# Reading a nanobody interface on a RelE/StbE toxin

The starting design is a 121-residue nanobody against a RelE/StbE-family mRNA interferase toxin from candidate phyla bacteria. All structures and binding outcomes here come from computation, not from measurement.

Target: MTIFYAKRFLKQYQKAPKYIHESFDERLKLFLENRSHPSLHYHPLHGPFEGKVSINVTGDWRTIFLEEKNGDLRFFAIGTHSELYK

Starting design: DVQLQESGGGSVQAGGSLTLSCTASGLTIILRILGWYRQAPGKERELIATIDFDGSTKYKDSVQGRFIITRDNTGDNTKSTVTLQMNRLKPEDTAVYYCNTRRLNRGTETWGQGTRVTVSS

Structure prediction before any mutation:
Amino acid sequence: MTIFYAKRFLKQYQKAPKYIHESFDERLKLFLENRSHPSLHYHPLHGPFEGKVSINVTGDWRTIFLEEKNGDLRFFAIGTHSELYK
Amino acid sequence: DVQLQESGGGSVQAGGSLTLSCTASGLTIILRILGWYRQAPGKERELIATIDFDGSTKYKDSVQGRFIITRDNTGDNTKSTVTLQMNRLKPEDTAVYYCNTRRLNRGTETWGQGTRVTVSS
């Protein structure tokens, strides 16, 4: 399993507050242990993010990624709900 | 679960060069800041170079232009190798050199065990 981070994700991650960096680590670990955990709010996306999924980071923050058939993850974006879906 | 292992320390004459390496591993290691610190006997540990996940570098003034930090991410993006190329070494560069990692904007750090560098005149 390889985890990739798109340029958009890296820019958004760099600008995100410190508590988001900490929460992202915890959420990614939780997702890998139990993708069905209720606090993740795992769900498929539509429209511009068709084929991708969302999980909660904390508060109003979300991260958007693609799960590939081989088990690889590709993170595309991280931000508040309003920032991601304008 | 960050793991760090340094290598490449040793003895060299003044004016020589030495390359330190650090293998860093962890689930989100490629999103972290990696760096090198050093501690000479009787002195406080000091930051000498950092490299961010985007490749941005910072150096302490006393090593600027002589030391080069580089970073290579491998192992399905759960490993980073950080290299410190040390050129034009001086006796005052004698110290134990430590690899370090931290998250952005956070004080929590993980340290390696250190590798000794001795520069003789």
């Amino acid at each position: 399993m390889t985890i990739f981070y798109a340029k958009r994700f890296l820019k958004q991650y760099q600008k995100a507050p410190k508590y988001i960096h900490e929460s992202f680590d915890e959420r990614l670990k939780l997702f890998l242990e139990n993708r069905s955990h209720p606090s993740l709010h795992y769900h498929p996306l539509h429209g511009p993010f068709e084929g991708k999924v969302s999980i909660n980071v904390t508060g109003d923050w979300r991260t958007i990624f693609l799960e590939e058939k081989n088990g690889d993850l590709r993170f595309f974006a991280i931000g508040t709900h309003s920032e991601l879906y304008k | 679960d960050v793991q760090l292992q340094e290598s490449g320390g040793g003895s060299v004459q003044a004016g020589g060069s030495l390359t330190l390496s650090c293998t860093a591993s962890g689930l989100t290691i490629i999103l972290r800041i990696l760096g090198w610190y050093r501690q000479a006997p009787g002195k406080e540990r000091e930051l000498i170079a950092t490299i961010d996940f985007d490749g941005s570098t910072k150096y302490k003034d006393s090593v600027q232009g002589r030391f080069i930090i580089t970073r290579d991410n491998t192992g399905d993006n759960t490993k980073s190798t950080v290299t410190l190329q040390m050129n034009r070494l001086k006796p005052e560069d004698t110290a134990v050199y430590y690899c370090n990692t931290r998250r952005l904007n956070r004080g929590t750090e993980t340290w390696g065990q250190g590798t000794r560098v001795t520069v003789s005149s």

Numbering is sequential along each chain rather than by an antibody scheme. The binder's CDR1 lies across the target's helices and reaches a strand at target Tyr5. CDR2 meets target Leu10, Tyr13 and Gln14, CDR3 sits by target Lys18 to Asp25, and the framework hydrogen-bonds to the backbone of target Ile3.

Every edit is in the binder. Each mutant is compared with the parent, the best design so far.

## CDR1 and the target's hydrophobic surface

Problem: L31V+R106Y would impair recognition of the target. True?

Solution: True; predicted recognition falls sharply, and no reliable pose emerges. The parent's Leu31 nestles among target Tyr5, Phe9, Tyr13 and Phe24, while Arg106 only grazes target Lys18. Valine may be too short for that aromatic pocket, although the edits are not tested separately.

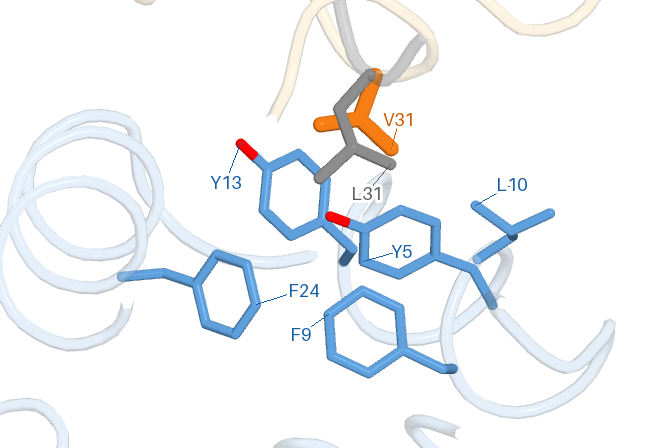
L31V beside target Tyr5, Phe9, Tyr13 and Phe24, with the old side chain gray, the new one orange and target residues blue. In every panel, a dashed line is a polar contact in that particular model; the description keeps to bonds found in a majority of the models.

Problem: After L31Y+R32F, does binding go down?

Solution: Yes, predicted binding drops steeply, with no dependable placement. Tyrosine may crowd Leu31's pocket, and phenylalanine cannot reproduce Arg32's salt bridge to target Asp25.

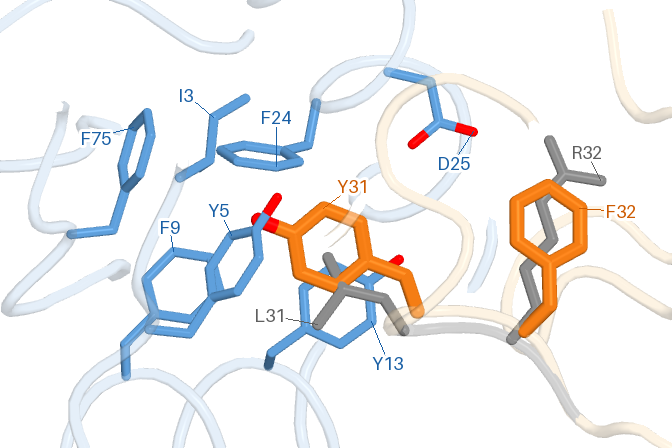
L31Y+R32F laid onto the parent's pose, near target Tyr5, Phe9, Phe24 and Asp25.

Problem: Is L27Q+L31Y a stronger binder than the parent, or a weaker one?

Solution: Much weaker, by prediction, and its pose is uncertain. Leu27 normally rests against target Leu28, Lys29 and Leu32. Glutamine's polar amide probably suits this largely greasy patch poorly, but Tyr31 could also be responsible.

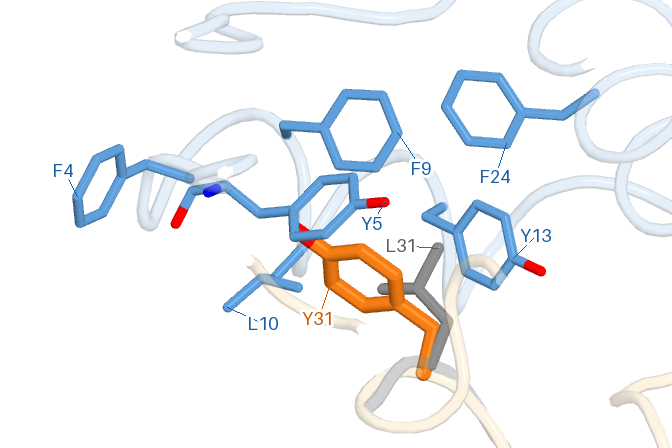
L31Y laid onto the parent's pose, among target Tyr5, Phe9, Tyr13 and Phe24.

Problem: Is L27W+G107R an improvement or a regression?

Solution: A large predicted regression. Trp27 keeps target Leu32 and reaches Met1 but loses Leu28 and Lys29, suggesting that the ring cannot settle where leucine does. Gly107 skims target Lys18, whereas Arg107 finds no lasting partner. The binder's Leu104 also loses target Tyr13.

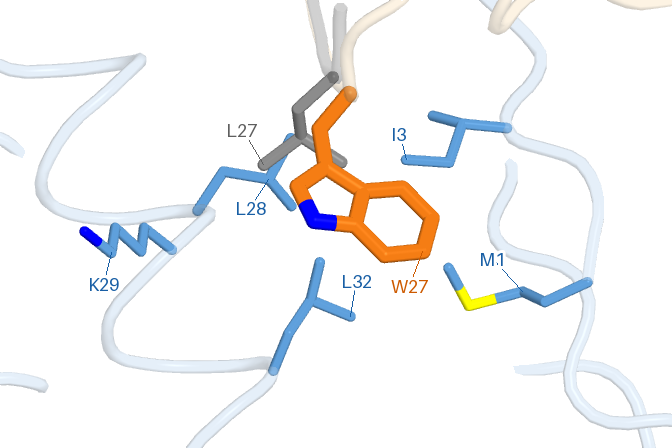
L27W with target Met1, Leu28, Lys29 and Leu32.

Problem: Does L31P+N105Y reduce binding?

Solution: Yes, greatly in the model, which cannot place the mutant reliably. Proline lacks leucine's reach into the aromatic pocket and may distort CDR1. Tyrosine meanwhile adds bulk where Asn105 lies against target Lys18.

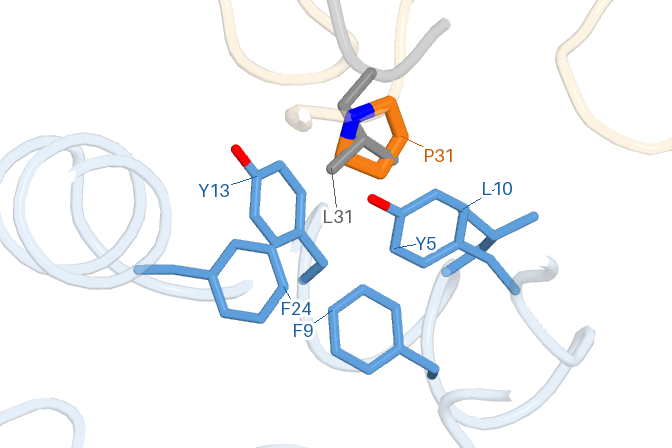
L31P beside target Tyr5, Phe9, Tyr13 and Phe24.

Problem: I30T+L31Y would impair recognition. True?

Solution: True; predicted recognition is far poorer and the pose unresolved. Threonine brings a hydroxyl to Ile30's nonpolar contact with target Tyr5, while the neighbouring tyrosine may again be too large.

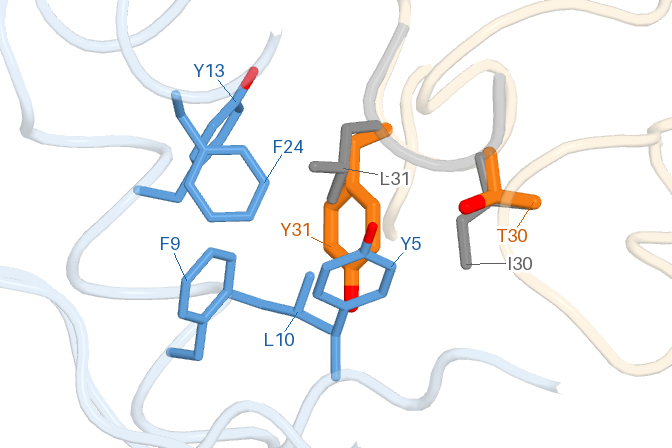
I30T+L31Y laid onto the parent's pose, near target Tyr5, Phe9, Tyr13 and Phe24.

Problem: Does binding fall after L27T+G107I?

Solution: Yes, it is predicted to fall a long way, without a settled pose. Threonine offers target Leu28 and Leu32 less nonpolar surface than Leu27 does. Replacing Gly107 could also restrict the CDR3 backbone.

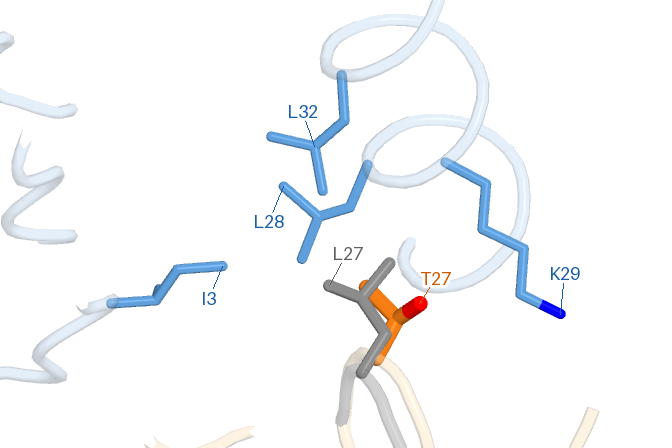
L27T with target Ile3, Leu28, Lys29 and Leu32.

Problem: Which better describes L31Y+R106I, stronger or weaker than the parent?

Solution: Far weaker in the prediction, with no trustworthy pose. Since Arg106 has only a glancing contact with target Lys18, suspicion falls mainly on tyrosine's fit in the aromatic pocket.

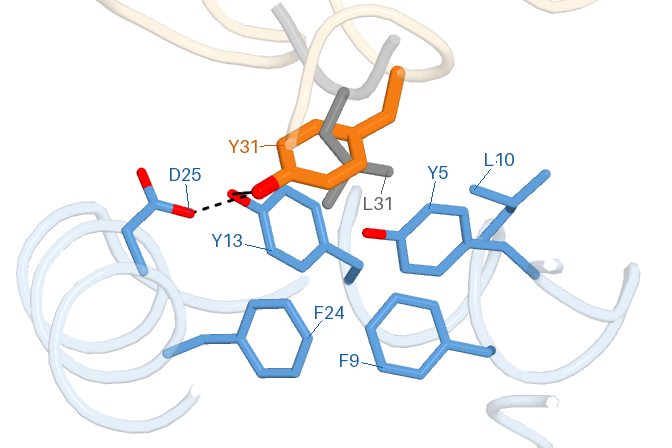
L31Y among target Tyr5, Phe9, Tyr13 and Phe24.

Problem: For binding, is I30L+L31V an improvement or a regression?

Solution: A severe predicted regression, and the binder adopts a different pose. Position 30 leaves target Tyr5 for Tyr13 and Gln14, while Val31 holds no steady contact. Both edits conserve hydrophobicity, so side-chain shape appears to matter too.

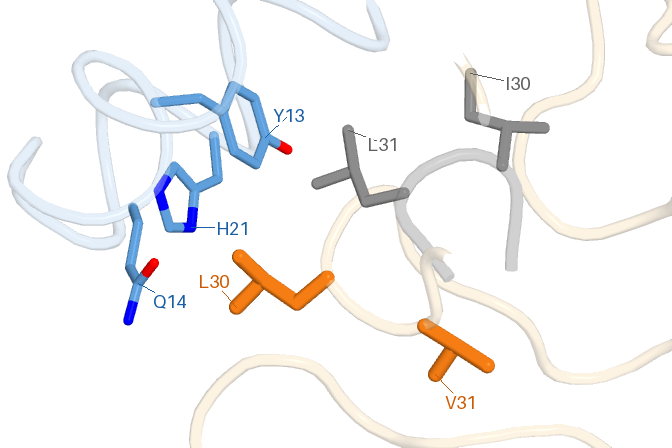
I30L+L31V with the parent laid onto the new pose, near target Tyr13, Gln14 and His21.

## CDR3 and CDR1 along the helical face

Problem: Does N105S+R106L reduce binding?

Solution: No, predicted binding roughly holds, and the parent stays. Both positions give up target Lys18; Ser105 just brushes target Glu22, and Leu106 has no stable partner. The binder's Arg103 loses its packing on target Glu22 and its salt bridge to Asp25, and Leu104 loses target Tyr13. These CDR3 contacts therefore seem negotiable.

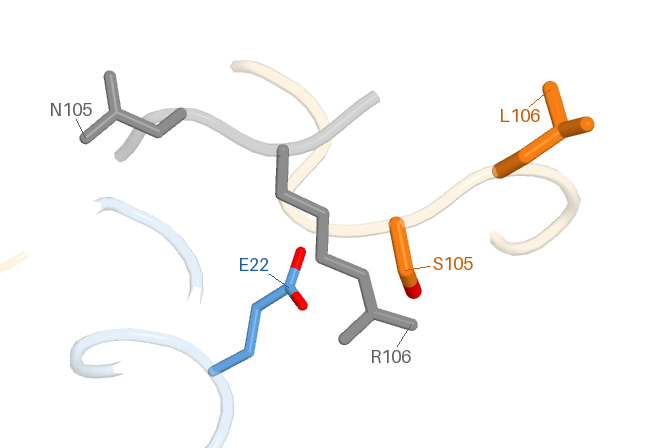
N105S+R106L with the parent laid onto the new pose, beside target Glu22.

Problem: L27I+L31D would impair recognition. True?

Solution: True; modelled recognition is much worse, with no convincing pose. Burying aspartate's charge in Leu31's aromatic pocket would be costly. Isoleucine also changes the branching presented to target Leu28 and Leu32, but its share is unknown.

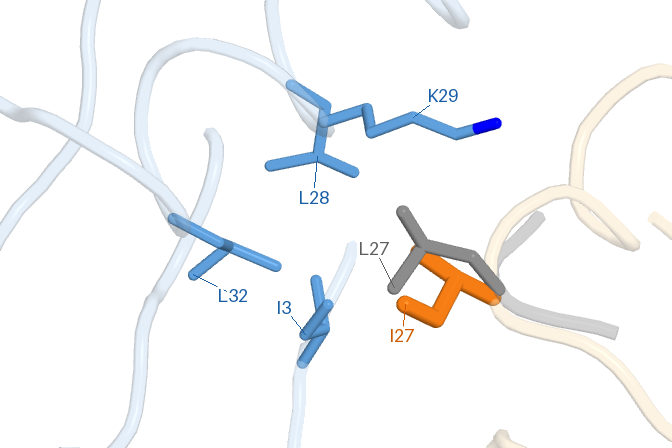
L27I laid onto the parent's pose, near target Ile3, Leu28, Lys29 and Leu32.

Problem: After T28E+L104H, does binding go down?

Solution: Yes, substantially according to the model, and the placement is unclear. Thr28 hydrogen-bonds to target Asp25, which glutamate would tend to repel. Histidine is also more polar than Leu104, which leans on target Tyr13 and His21.

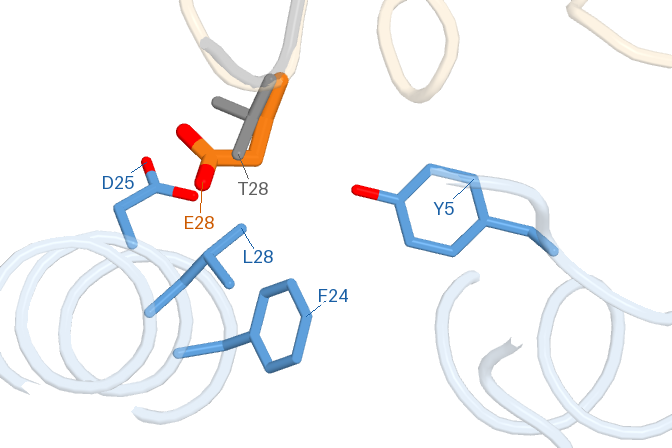
T28E with target Tyr5, Phe24, Asp25 and Leu28.

Problem: Is L27D+R103N stronger or weaker than the parent?

Solution: It is predicted to be much weaker and finds no firm pose. Aspartate puts charge on the patch around target Leu28 and Leu32. Asparagine lacks both Arg103's length, which reaches target His21 and Glu22, and its charge, which pairs with target Asp25.

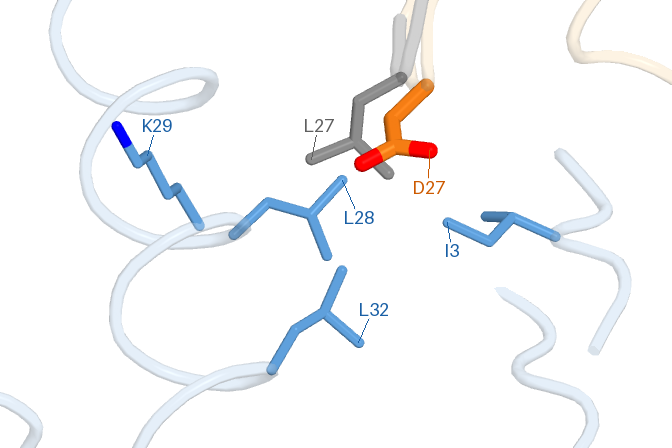
L27D beside target Ile3, Leu28, Lys29 and Leu32.

Problem: Is L31Y+N105M an improvement or a regression?

Solution: A major predicted regression, with the pose in doubt. Methionine replaces Asn105 beside target Lys18. However, Tyr31 gives this result with every partner edit so far, pointing to a pocket too tight for its ring.

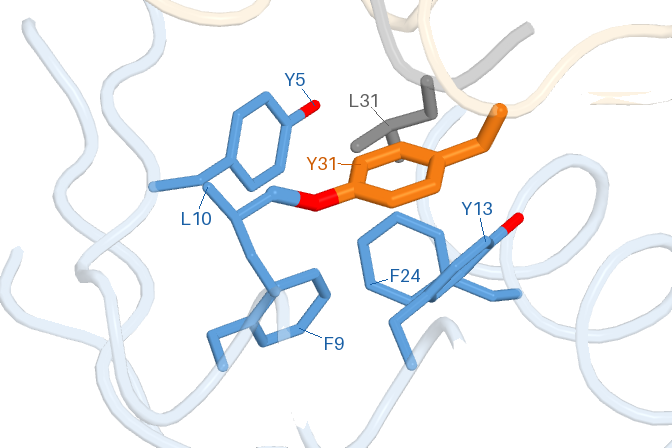
L31Y with target Tyr5, Phe9, Leu10, Tyr13 and Phe24.

## Around CDR1, CDR2 and CDR3

Problem: Does L27F+F53L reduce binding?

Solution: Yes, computed binding declines heavily, and no pose is secure. Phenylalanine may be too bulky for Leu27's place by target Leu28 and Leu32. Leucine may cover target Leu10, Tyr13 and Gln14 less well than Phe53 does.

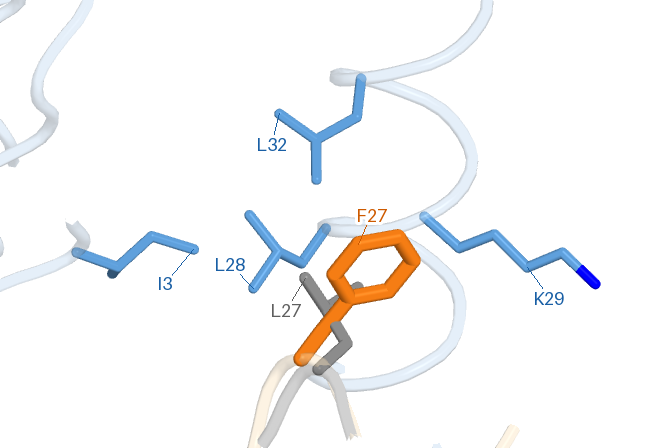
L27F near target Ile3, Leu28, Lys29 and Leu32.

Problem: I30V+I33V would impair recognition. True?

Solution: Not true; predicted recognition improves, and this mutant becomes the parent. Val30 keeps Ile30's packing against target Tyr5, and neither side chain at position 33 steadily touches the target. Each edit trims a methylene while preserving beta-branching. That might help the loop settle, but the contacts do not explain the gain.

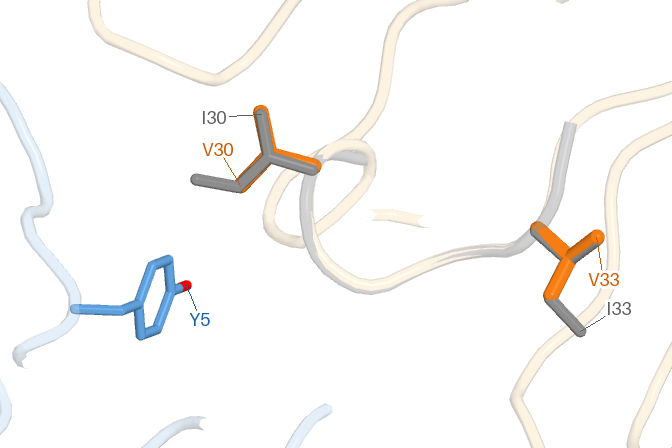
I30V+I33V with target Tyr5.

Problem: Does binding go down after D52N+R103M?

Solution: No, predicted binding goes up, and both edits join I30V+I33V in the parent. Met103 retains Arg103's packing on target His21, Glu22 and Asp25 without the salt bridge, suggesting that a long side chain matters more here than charge. Asn52 lightly touches target Gln14, where Asp52 has no steady contact. Either edit, or both, could account for the gain.

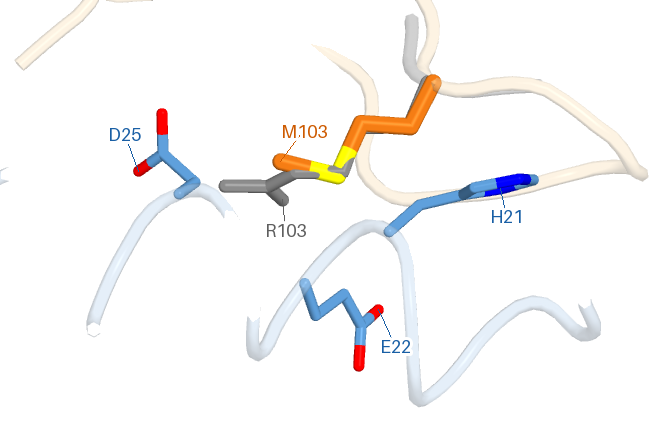
R103M against target His21, Glu22 and Asp25.

## What the target asks of a binder

The best design carries I30V+I33V+D52N+R103M. It is predicted to bind far better than the starting design, with a confidently modelled interface.

Final design: DVQLQESGGGSVQAGGSLTLSCTASGLTIVLRVLGWYRQAPGKERELIATINFDGSTKYKDSVQGRFIITRDNTGDNTKSTVTLQMNRLKPEDTAVYYCNTRMLNRGTETWGQGTRVTVSS

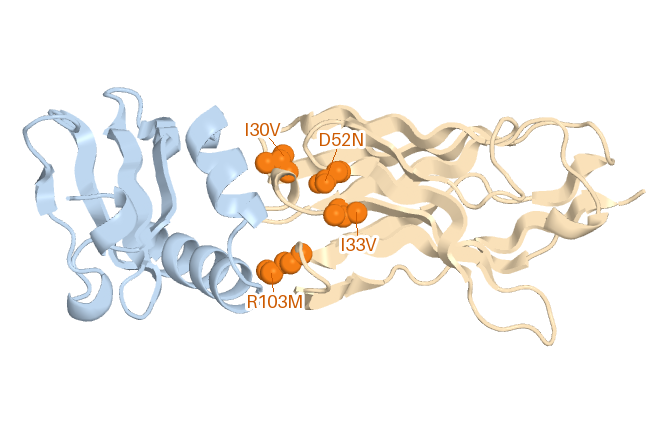
The final complex, with the target pale blue, the binder pale orange and side chains that differ from the start shown as orange spheres.

The predictions favor keeping two leucines in CDR1: Leu31 in the pocket of target Tyr5, Phe9, Tyr13 and Phe24, and Leu27 against target Leu28, Lys29 and Leu32. Every mutant replacing either fares far worse, though always alongside a second edit. Beside them, the favored design has a compact, nonpolar Val30 on target Tyr5, while Thr28 and Arg32 offer target Asp25 a hydrogen bond and a salt bridge.

Around this core, the binder's Phe53 covers target Leu10 and Gln14, Leu104 meets target Tyr13, Gln14 and His21, and the long, uncharged Met103 lies along target His21, Glu22 and Asp25. At the rim, Asn105 and Asn77 hydrogen-bond to the target backbone at Ala16 and Ile3 respectively, Thr108 hydrogen-bonds to target Glu22, and Asp76 rests on target Met1 and Thr2. Binder positions 105 and 106 tolerate at least serine and leucine together.

The predictions discourage shorter, bulkier, differently branched or polar replacements at binder positions 27 and 31 and, more tentatively, a negative charge facing target Asp25. They favor preserving the leucine fit while making modest changes around it.